# Designing a binder against a MaoC family dehydratase

The target is a MaoC family dehydratase from the Terrabacteria group. The site on it poses a mixed chemical problem. Its helices offer a greasy, partly aromatic surface broken up by acidic residues, while a neighboring strand offers an exposed backbone edge flanked by lysines. A binder has to bury hydrophobic side chains, avoid stranding charges, and pair with that edge, all in one pose. The structures and the binding outcomes below are all computed, not measured, so experiments could disagree with them.

Target sequence: MGFELPGVKKQMVIQLMGSSAWGRTNPIHWDYETSVASGLPAPIATGQMSTAYLGEMLVQSFGEAVFKGSKMQCKYISPIFAGDTVTAKGVVRETTPVGGHIRFKVEMWVENQDGKLVTVGSAEITV

The binder is a 76-residue minibinder. Its first helix lies over the target's helices, around A52, E56, V59 and F67, and its third strand runs along the target strand from K68 to Y76. Each candidate below is made from the running best at that point.

Starting binder sequence: MSELLKLYDKALEKAFDEFFKFLEENPEEFGGDIKSFSKTFNYPGGKPIRARMILNKNFEMTIIFEEVYPSKELLQ

A model of the two together, with the target as the first chain:
């Protein structure tokens, strides 16, 4: 089935969402009703965190190679809410020699506690 | 090695935070055809890294990391 990467699991607590790198003094960016009422996509704020978790998963397996030459692609397909538990997962689907390096192609995604996909994507990392 | 991975995670988190902060502060950029953000940052033990982040109106994100080599003008 392909080589499975160690996953990354996060508990989405509203206090962390408001106090971390995602937090701002303006609640419009963290309050779902306020964000939607103002025309901002509330899902984009939650999608932002899922992308970071996918990146963390890649760094845990590939280290600095993520920074030296990589491409991540993902699509935000469902919002993430406070109280959710999300898990970033990935599988190495291909390895290709490229000169003295190896290019890994990774299928990756984020699931919530109900097994629902909230973000889907892929990555290429050359080690 | 755990400490080095934490530093990489922090560098990656910072790059994403700056990109999404840019989108929050510039809402007209979100939902357009293709929007891009490019920033150079340093990660521990490495050369400057350019992160290029592109979000389109279909909520598809592309992120490219690549090393940036110093200008030879500054090294001569």
């Amino acid at each position: 089935m392909g080589f499975e990467l160690p996953g990354v699991k996060k508990q989405m607590v509203i206090q962390l969402m408001g106090s971390s790198a995602w937090g701002r003094t303006n609640p419009i960016h963290w309050d779902y009703e306020t964000s939607v009422a103002s025309g901002l996509p509330a899902p984009i704020a939650t999608g932002q965190m899922s992308t970071a978790y996918l990146g963390e998963m890649l760094v845990q397996s590939f280290g600095e190679a993520v920074f030296k030459g990589s491409k991540m692609q993902c699509k935000y397909i469902s919002p993430i809410f406070a109280g959710d538990t999300v898990t970033a997962k990935g599988v190495v689907r291909e390895t290709t020699p490229v000169g003295g390096h190896i290019r890994f192609k990774v299928e990756m995604w984020v699931e919530n506690q109900d097994g629902k996909l909230v973000t889907v994507g892929s990555a290429e990392i050359t080690v | 090695m755990s400490e080095l991975l934490k530093l990489y995670d922090k560098a990656l988190e910072k790059a994403f935070d700056e990109f999404f902060k840019f989108l929050e502060e510039n809402p007209e950029e979100f939902g357009g055809d293709i929007k891009s953000f490019s920033k150079t940052f340093n990660y521990p033990g490495g050369k400057p890294i350019r992160a290029r982040m592109i979000l389109n109106k279909n909520f598809e994100m592309t992120i490219i990391f690549e090393e940036v080599y110093p200008s030879k003008e500054l090294l001569q």

## 1. Positions 11 and 17

The first candidate carries A to Y at position 11 and D to K at position 17, both on the binder's first helix. Against the starting design, it likely ties on binding, so the start remains the running best. A11 rests against target F67, but Y11 finds no lasting partner. D17 sits against A21, whereas K17 reaches the backbone of S20 with a hydrogen bond and lies against W22. A plausible reading is that the gain at one position offsets the loss at the other, though the pair can't be separated here.

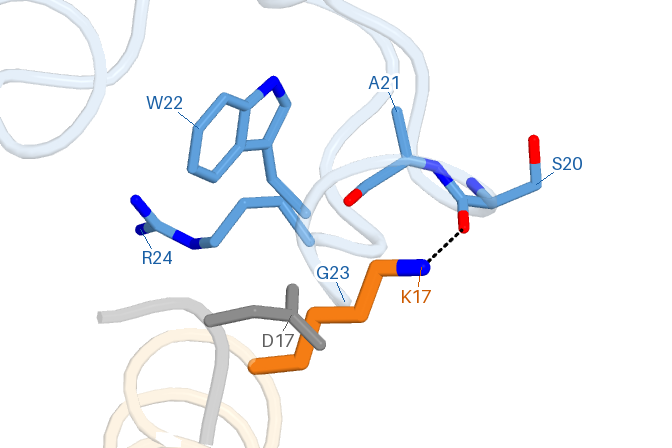
Binder mutation D to K at position 17 beside target residues S20, A21, W22, G23 and R24, with the old side chain gray, the new one orange and the target blue. These views use one predicted model apiece and draw its polar contacts as dashes; only those that persist from model to model count as bonds in the text.

## 2. Positions 43, 60, 61 and 63

Y to E at position 43, E to D at 60, M to E at 61 and I to K at 63 come together, the last three on the edge strand. Per the model, binding relative to the running best moves sharply downward, and the starting design stays in place. In that design, M61 and I63 pair backbone to backbone with target C74 and M72, and their side chains cover C74, Y76 and M72. The mutated binder has no reliably predicted placement, so its contacts can't be read. Putting charges where greasy side chains were buried is a likely contributor.

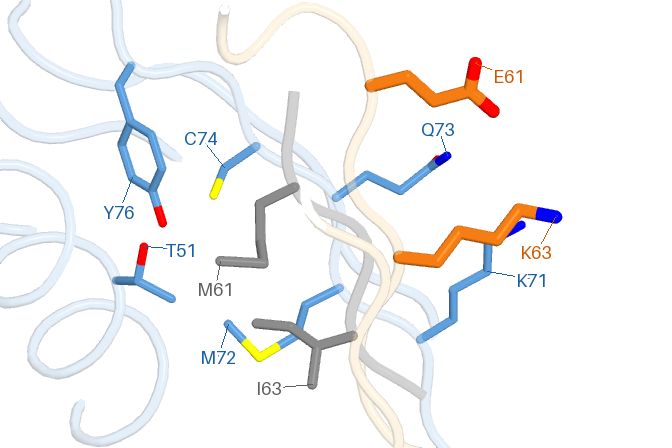
Binder mutations I to K at position 63 and M to E at position 61, laid onto the earlier design's pose, near target T51, K71, M72, Q73, C74 and Y76.

## 3. Positions 9 and 17

This candidate combines D to Y at position 9 with D to K at position 17, both on the first helix. It is predicted to be a stronger binder of the target than the starting design, and both mutations carry forward. D9 sits near target E56, acid facing acid. Y9 instead lies against A52 and E56 and hydrogen-bonds to E56. K17 only grazes the S20 to G23 stretch. Removing the like-charge clash probably helps, although position 17 changes at the same time.

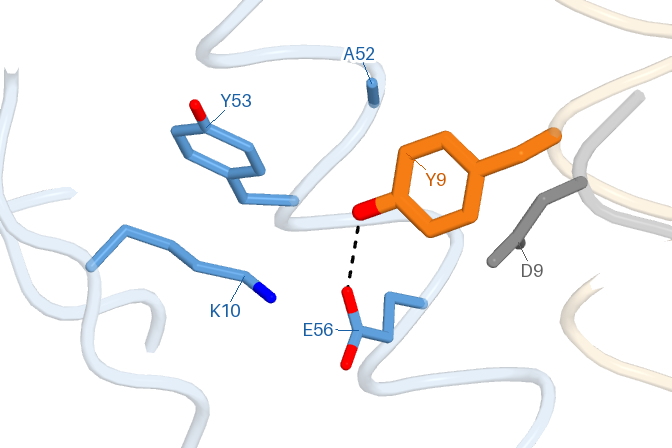
Binder mutation D to Y at position 9, with the old binder laid onto the new pose, near target K10, A52, Y53 and E56.

## 4. Positions 16 and 20

F to K at position 16 and F to A at position 20 alter two aromatics on the first helix. The short version: likely worse binding, and the running best is unchanged. F16 lies against target W22, Q48 and T51, while K16 touches W30 instead. F20 covers R24 and Q48, and A20 reaches nothing steadily. New contacts appear elsewhere, including one from F59 to P41 and I44, but they don't seem to compensate for the lost aromatic surface.

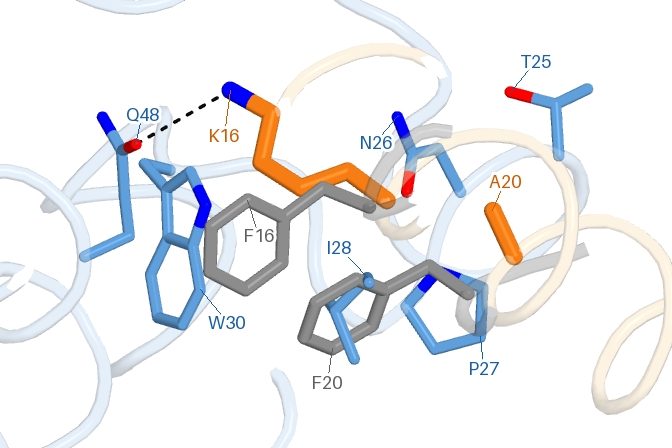
Binder mutations F to K at position 16 and F to A at position 20, with the old binder laid onto the new pose, near target T25, N26, P27, I28, W30 and Q48.

## 5. Positions 8, 9, 13 and 63

Here Y to Q at position 8, Y to D at 9 and E to V at 13 sit on the first helix, with I to Q at 63 on the edge strand. The model expects this set to make the binder bind the target worse, so none of it is kept. Y8 lies on target G55, V59 and F67, and Y9 on A52 and E56; neither replacement holds a steady contact, nor does V13. Q63 keeps its backbone pairing with M72. The whole pose shifts, perhaps because two neighboring aromatic anchors are gone, but four simultaneous mutations prevent a firm assignment.

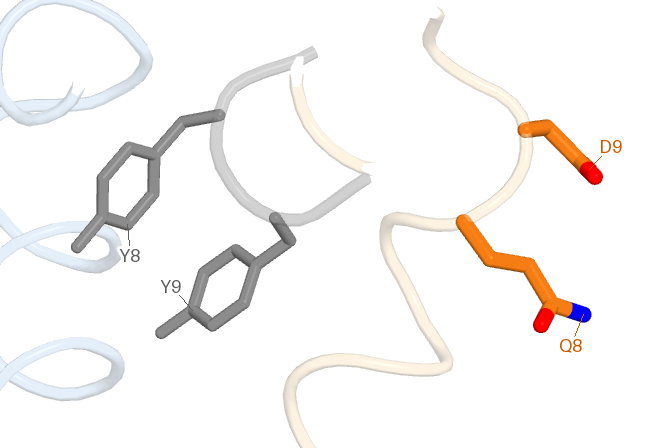
Binder mutations Y to Q at position 8 and Y to D at position 9, with the old binder laid onto the new pose and no target residue close enough to be drawn.

## 6. Positions 4, 16, 60 and 63

L to F at position 4 and F to Q at 16 change the first helix, while E to L at 60 and I to L at 63 change the edge strand. Against the running best, this candidate likely loses on binding and is set aside. L4 nestles among target V59, G63, E64 and F67; F4 keeps only E64 and F67. Q16 retains Q48 but gives up W22 and T51. L60 has looser contact with K75 than E60 had, while L63 keeps its backbone pairing and adds contact with M72. The poorer fit on the helix may outweigh that gain.

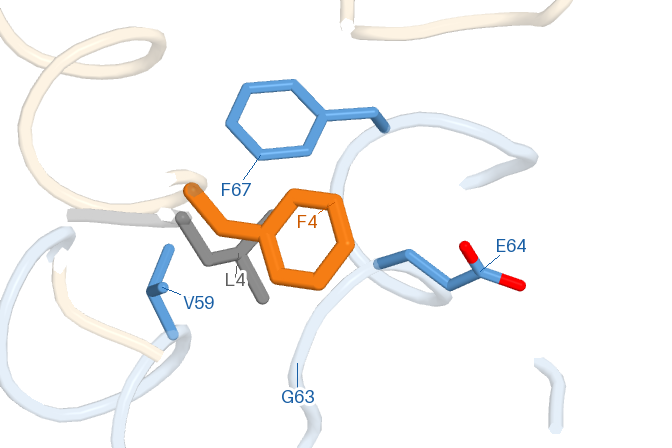
Binder mutation L to F at position 4 near target V59, G63, E64 and F67.

## 7. Positions 4 and 24

This candidate has L to A at position 4 and E to D at position 24, at opposite ends of the first helix. Together they probably impair binding, and the running best stands. A4 is left with a faint touch on target V59 and F67, where L4 had a full set of neighbors. D24 forms a salt bridge with the target's R24, which E24 did not. The likeliest reading is that a surface ion pair does not repay the lost hydrophobic contact.

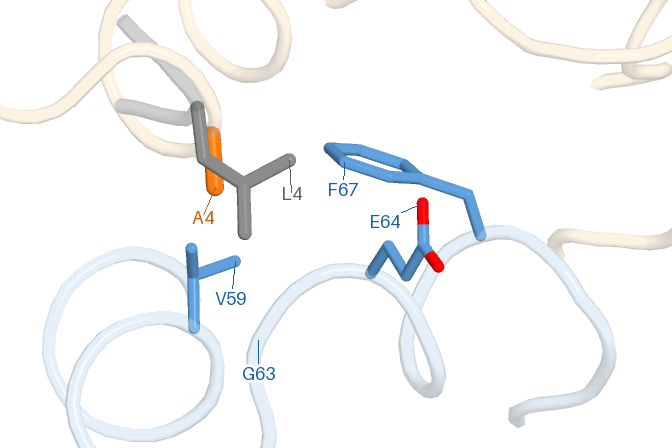
Binder mutation L to A at position 4 near target V59, G63, E64 and F67.

## 8. Positions 4 and 67

L to K at position 4, on the first helix, is joined by E to V at position 67, on the edge strand. Set against the running best, the variant is predicted to be a weaker binder of the target, and neither mutation is retained. K4 stays beside E64 but leaves V59, G63 and F67. V67 still rests on K68, as E67 did. Lysine's charge could suit E64, yet it is a poor match for the greasy surface of V59 and F67, which probably matters more.

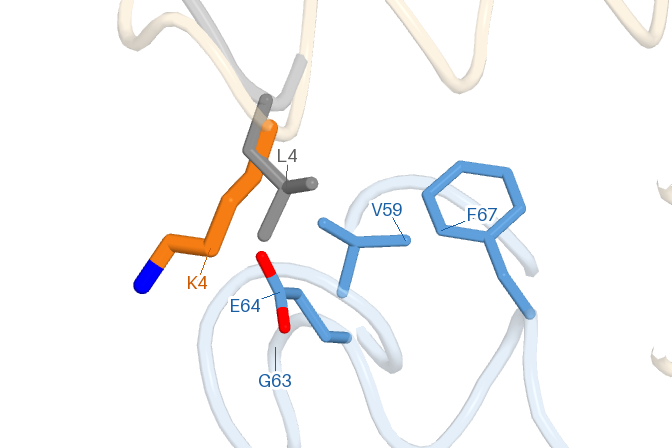
Binder mutation L to K at position 4 near target V59, G63, E64 and F67.

## 9. Positions 9 and 43

The mutations are Y to D at position 9, on the first helix, and Y to F at position 43, in a loop. Per the model, binding moves downward from the running best, which keeps both tyrosines. D9 gives up the hydrogen bond to target E56 and the contact with A52, and again brings one acid up to another. F43 still lies on F67 but can no longer hydrogen-bond to E64. The restored charge repulsion is a reasonable suspect, with the loop's share unresolved.

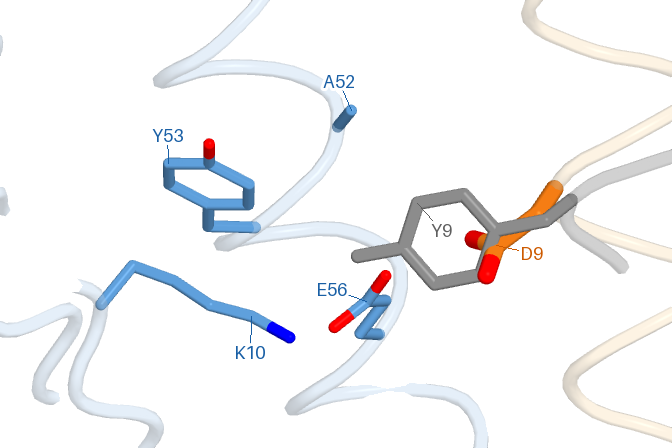
Binder mutation Y to D at position 9 near target K10, A52, Y53 and E56.

## 10. Positions 11 and 12

A to Y at position 11 and L to I at position 12 are adjacent on the first helix. The short version: likely better binding, and both mutations join the running best. A11 has no steady partner in this pose, while Y11 settles against target F67. I12 keeps only a light touch on A52, less than L12 had. The added aromatic contact is the likelier source of the gain, though the two are not tested apart. The same tyrosine found no such contact in the first candidate, so its value appears to depend on the surrounding pose.

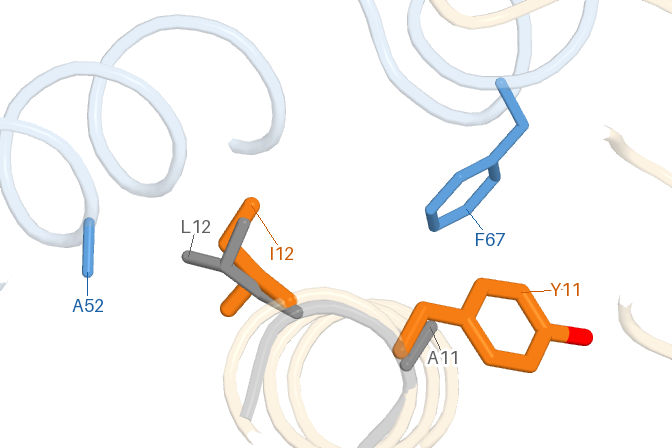
Binder mutations L to I at position 12 and A to Y at position 11 near target A52 and F67.

## 11. Positions 5, 8, 43 and 60

L to N at position 5 and Y to F at 8 lie on the first helix, Y to F at 43 in the loop, and E to I at 60 on the edge strand. The model has this set making the binder bind the target better, and all four carry forward. N5 touches E56, V59 and Q60 more lightly than L5. F8 gives up a hydrogen bond to the backbone of A52 but stays on G55, V59 and F67 and adds V66. F43 trades its hydrogen bond to E64 for broader contact with E64, F67 and K68. I60 stays on K75. Less polar aromatics seem to suit this greasy patch, though no single mutation can claim the gain.

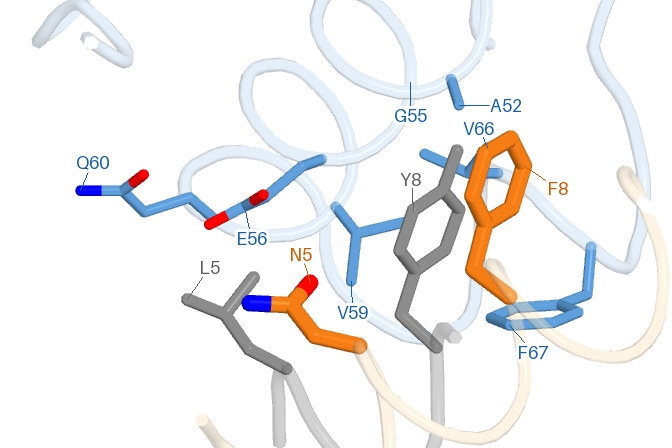
Binder mutations Y to F at position 8 and L to N at position 5 near target A52, G55, E56, V59, Q60, V66 and F67.

## 12. Positions 5 and 20

N to L at position 5 reverses an earlier change, and F to Y at position 20 adds a hydroxyl further along the same helix. Against the running best, the pair likely loses on binding, so N5 and F20 remain. L5 regains firm contact with target E56, V59 and Q60, yet that does not rescue the candidate. F20 lies on L40, I44 and Q48; Y20 keeps Q48, moves to R24 and leaves the two greasy residues. The added polarity may be what fits poorly there.

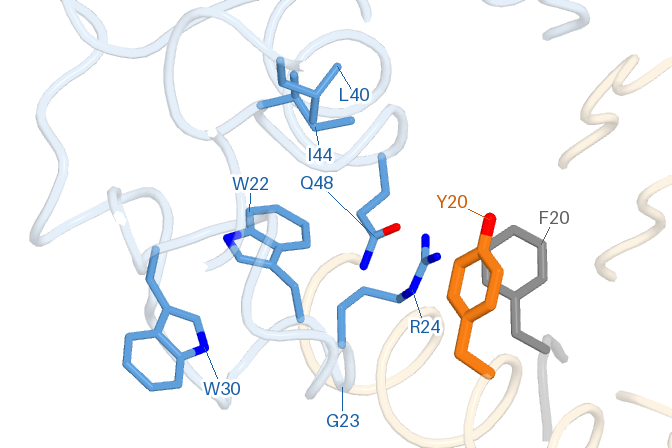
Binder mutation F to Y at position 20 near target W22, G23, R24, W30, L40, I44 and Q48.

## 13. Positions 43, 61, 63 and 66

F to Y at position 43 is in the loop; M to F at 61, I to M at 63 and E to N at 66 are on the edge strand. Together they probably impair binding severely, and the running best is untouched. Y43 recovers a hydrogen bond to target E64 but leaves K68. F61 gains contact with T51 and C74, and the backbone pairing at 61 and 63 survives. Away from the mutations, L4 loses V59 and F67. The local contacts do not account for so large a drop.

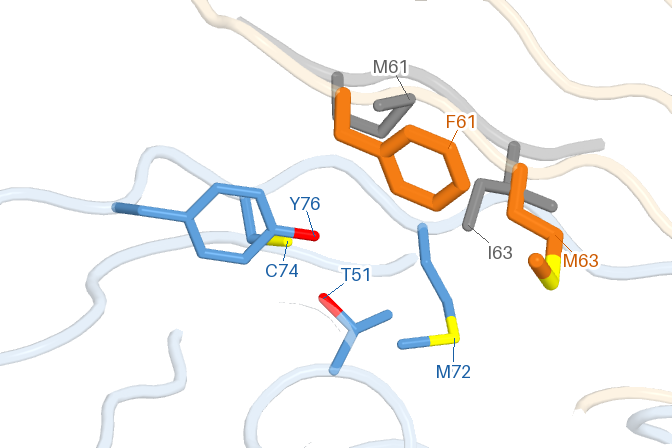
Binder mutations M to F at position 61 and I to M at position 63 near target T51, M72, C74 and Y76.

## 14. Positions 9, 20, 21 and 67

Y to E at position 9, F to L at 20 and K to R at 21 fall on the first helix, with E to R at 67 on the edge strand. This variant is predicted to be a far weaker binder than the running best, and nothing is kept. E9 loses every steady contact, including those with target A52, Y53 and E56. L20 lies on W22 instead of L40, I44 and Q48. Position 21 touches nothing before or after. R67 stays near K68, a like charge, and loses its backbone pairing. Unfavorable charge at 9 and 67 is a sensible suspicion, not an isolated cause.

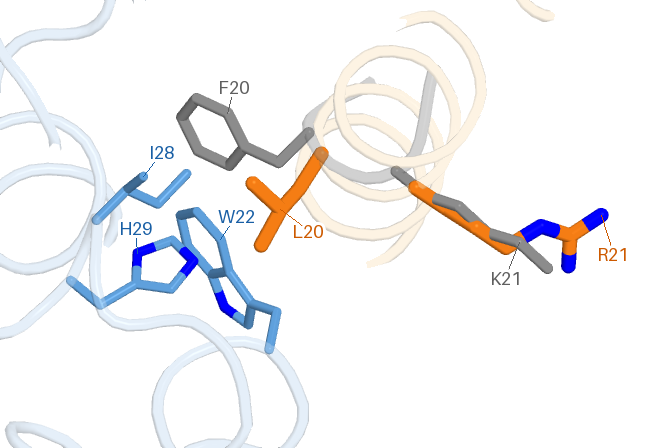
Binder mutations F to L at position 20 and K to R at position 21, with the old binder laid onto the new pose, near target W22, I28 and H29.

## 15. Positions 8 and 13

F to G at position 8 and E to K at position 13 both sit on the first helix. Per the model, binding moves far downward relative to the running best, which is retained. F8 covers target G55, V59, V66 and F67; G8, with no side chain, only brushes F67. E13 had little contact to begin with, and K13 has none. The pose shifts, and L4 and L7 lose contacts with V59 and F67. Losing the aromatic ring is the most plausible reason.

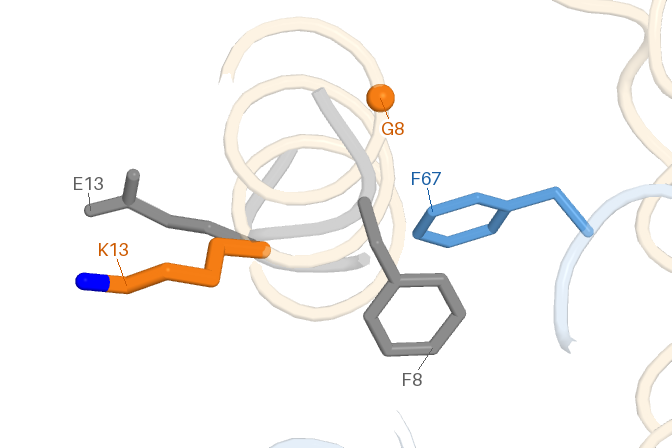
Binder mutations F to G at position 8 and E to K at position 13, with the old binder laid onto the new pose, near target F67.

## 16. Positions 4 and 61

L to V at position 4, on the first helix, comes with M to I at position 61, on the edge strand. The short version: likely worse binding, with no change to the running best. V4 holds on to target V59, E64 and F67 but no longer reaches G63. I61 keeps the same backbone pairing with C74 and the same contact with Y76. Valine's smaller side chain may fill the space less well, although an effect of I61 can't be excluded.

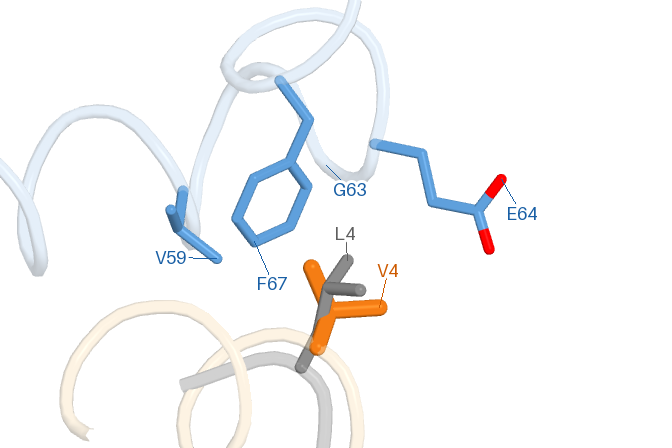
Binder mutation L to V at position 4 near target V59, G63, E64 and F67.

## 17. Positions 21 and 66

K to I at position 21, on the first helix, and E to M at position 66, on the edge strand, make up this candidate. The model has them making the binder bind the target worse, and the running best keeps K21 and E66. Residue 21 touches no target residue in either version, and residue 66 only skims F67, K68 and G69 in both. L4 loses its contact with V59, but the contacts offer no clear explanation for the result.

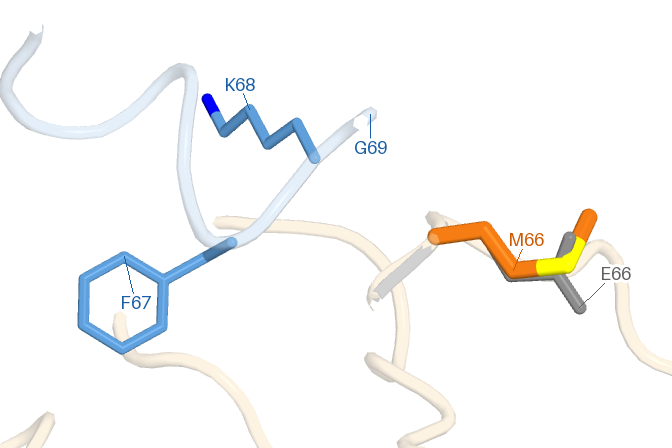
Binder mutation E to M at position 66 near target F67, K68 and G69.

## The overall best

The best design is the one reached with the mutations at positions 5, 8, 43 and 60, which also carries Y9, Y11, I12 and K17. It is predicted to bind far better than the starting design, with a confidently modelled interface.

Final binder sequence: MSELNKLFYKYIEKAFKEFFKFLEENPEEFGGDIKSFSKTFNFPGGKPIRARMILNKNFIMTIIFEEVYPSKELLQ

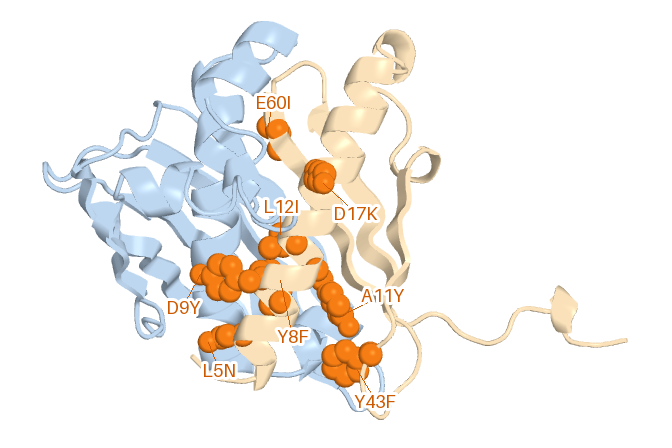
The whole final complex, with the target pale blue, the binder pale orange and the side chains that differ from the start shown as orange spheres.

## What this target wants from a binder

The predictions favor a first helix that presents a greasy, largely aromatic face. Leucine at position 4 suits the pocket around target V59, G63, E64 and F67; every candidate with phenylalanine, alanine, lysine or valine there is predicted to be worse, though always alongside another mutation. Position 8 favors an aromatic over V59 and F67, with phenylalanine in the best design and glutamine or glycine only in weaker ones. Phenylalanine is also favored at 16 and 20, near Q48, T51, L40 and I44.

Position 9 favors tyrosine, which can both cover A52 and hydrogen-bond to E56. Aspartate or glutamate there is best avoided, since E56 is itself acidic. Tyrosine at 11 can add contact with F67 when the pose allows it. An aromatic also suits position 43, but the choice between tyrosine and phenylalanine remains open.

On the edge strand, the predictions favor keeping M61 and I63, whose backbones pair with C74 and M72. Charges there appear risky, and preserved pairing alone does not guarantee a good result. Isoleucine at 60 and asparagine at 5 belong to the best design, but their separate effects are unknown. Overall, the advice is to protect the hydrophobic anchors first and not to count on a new polar contact at the rim to pay for losing one.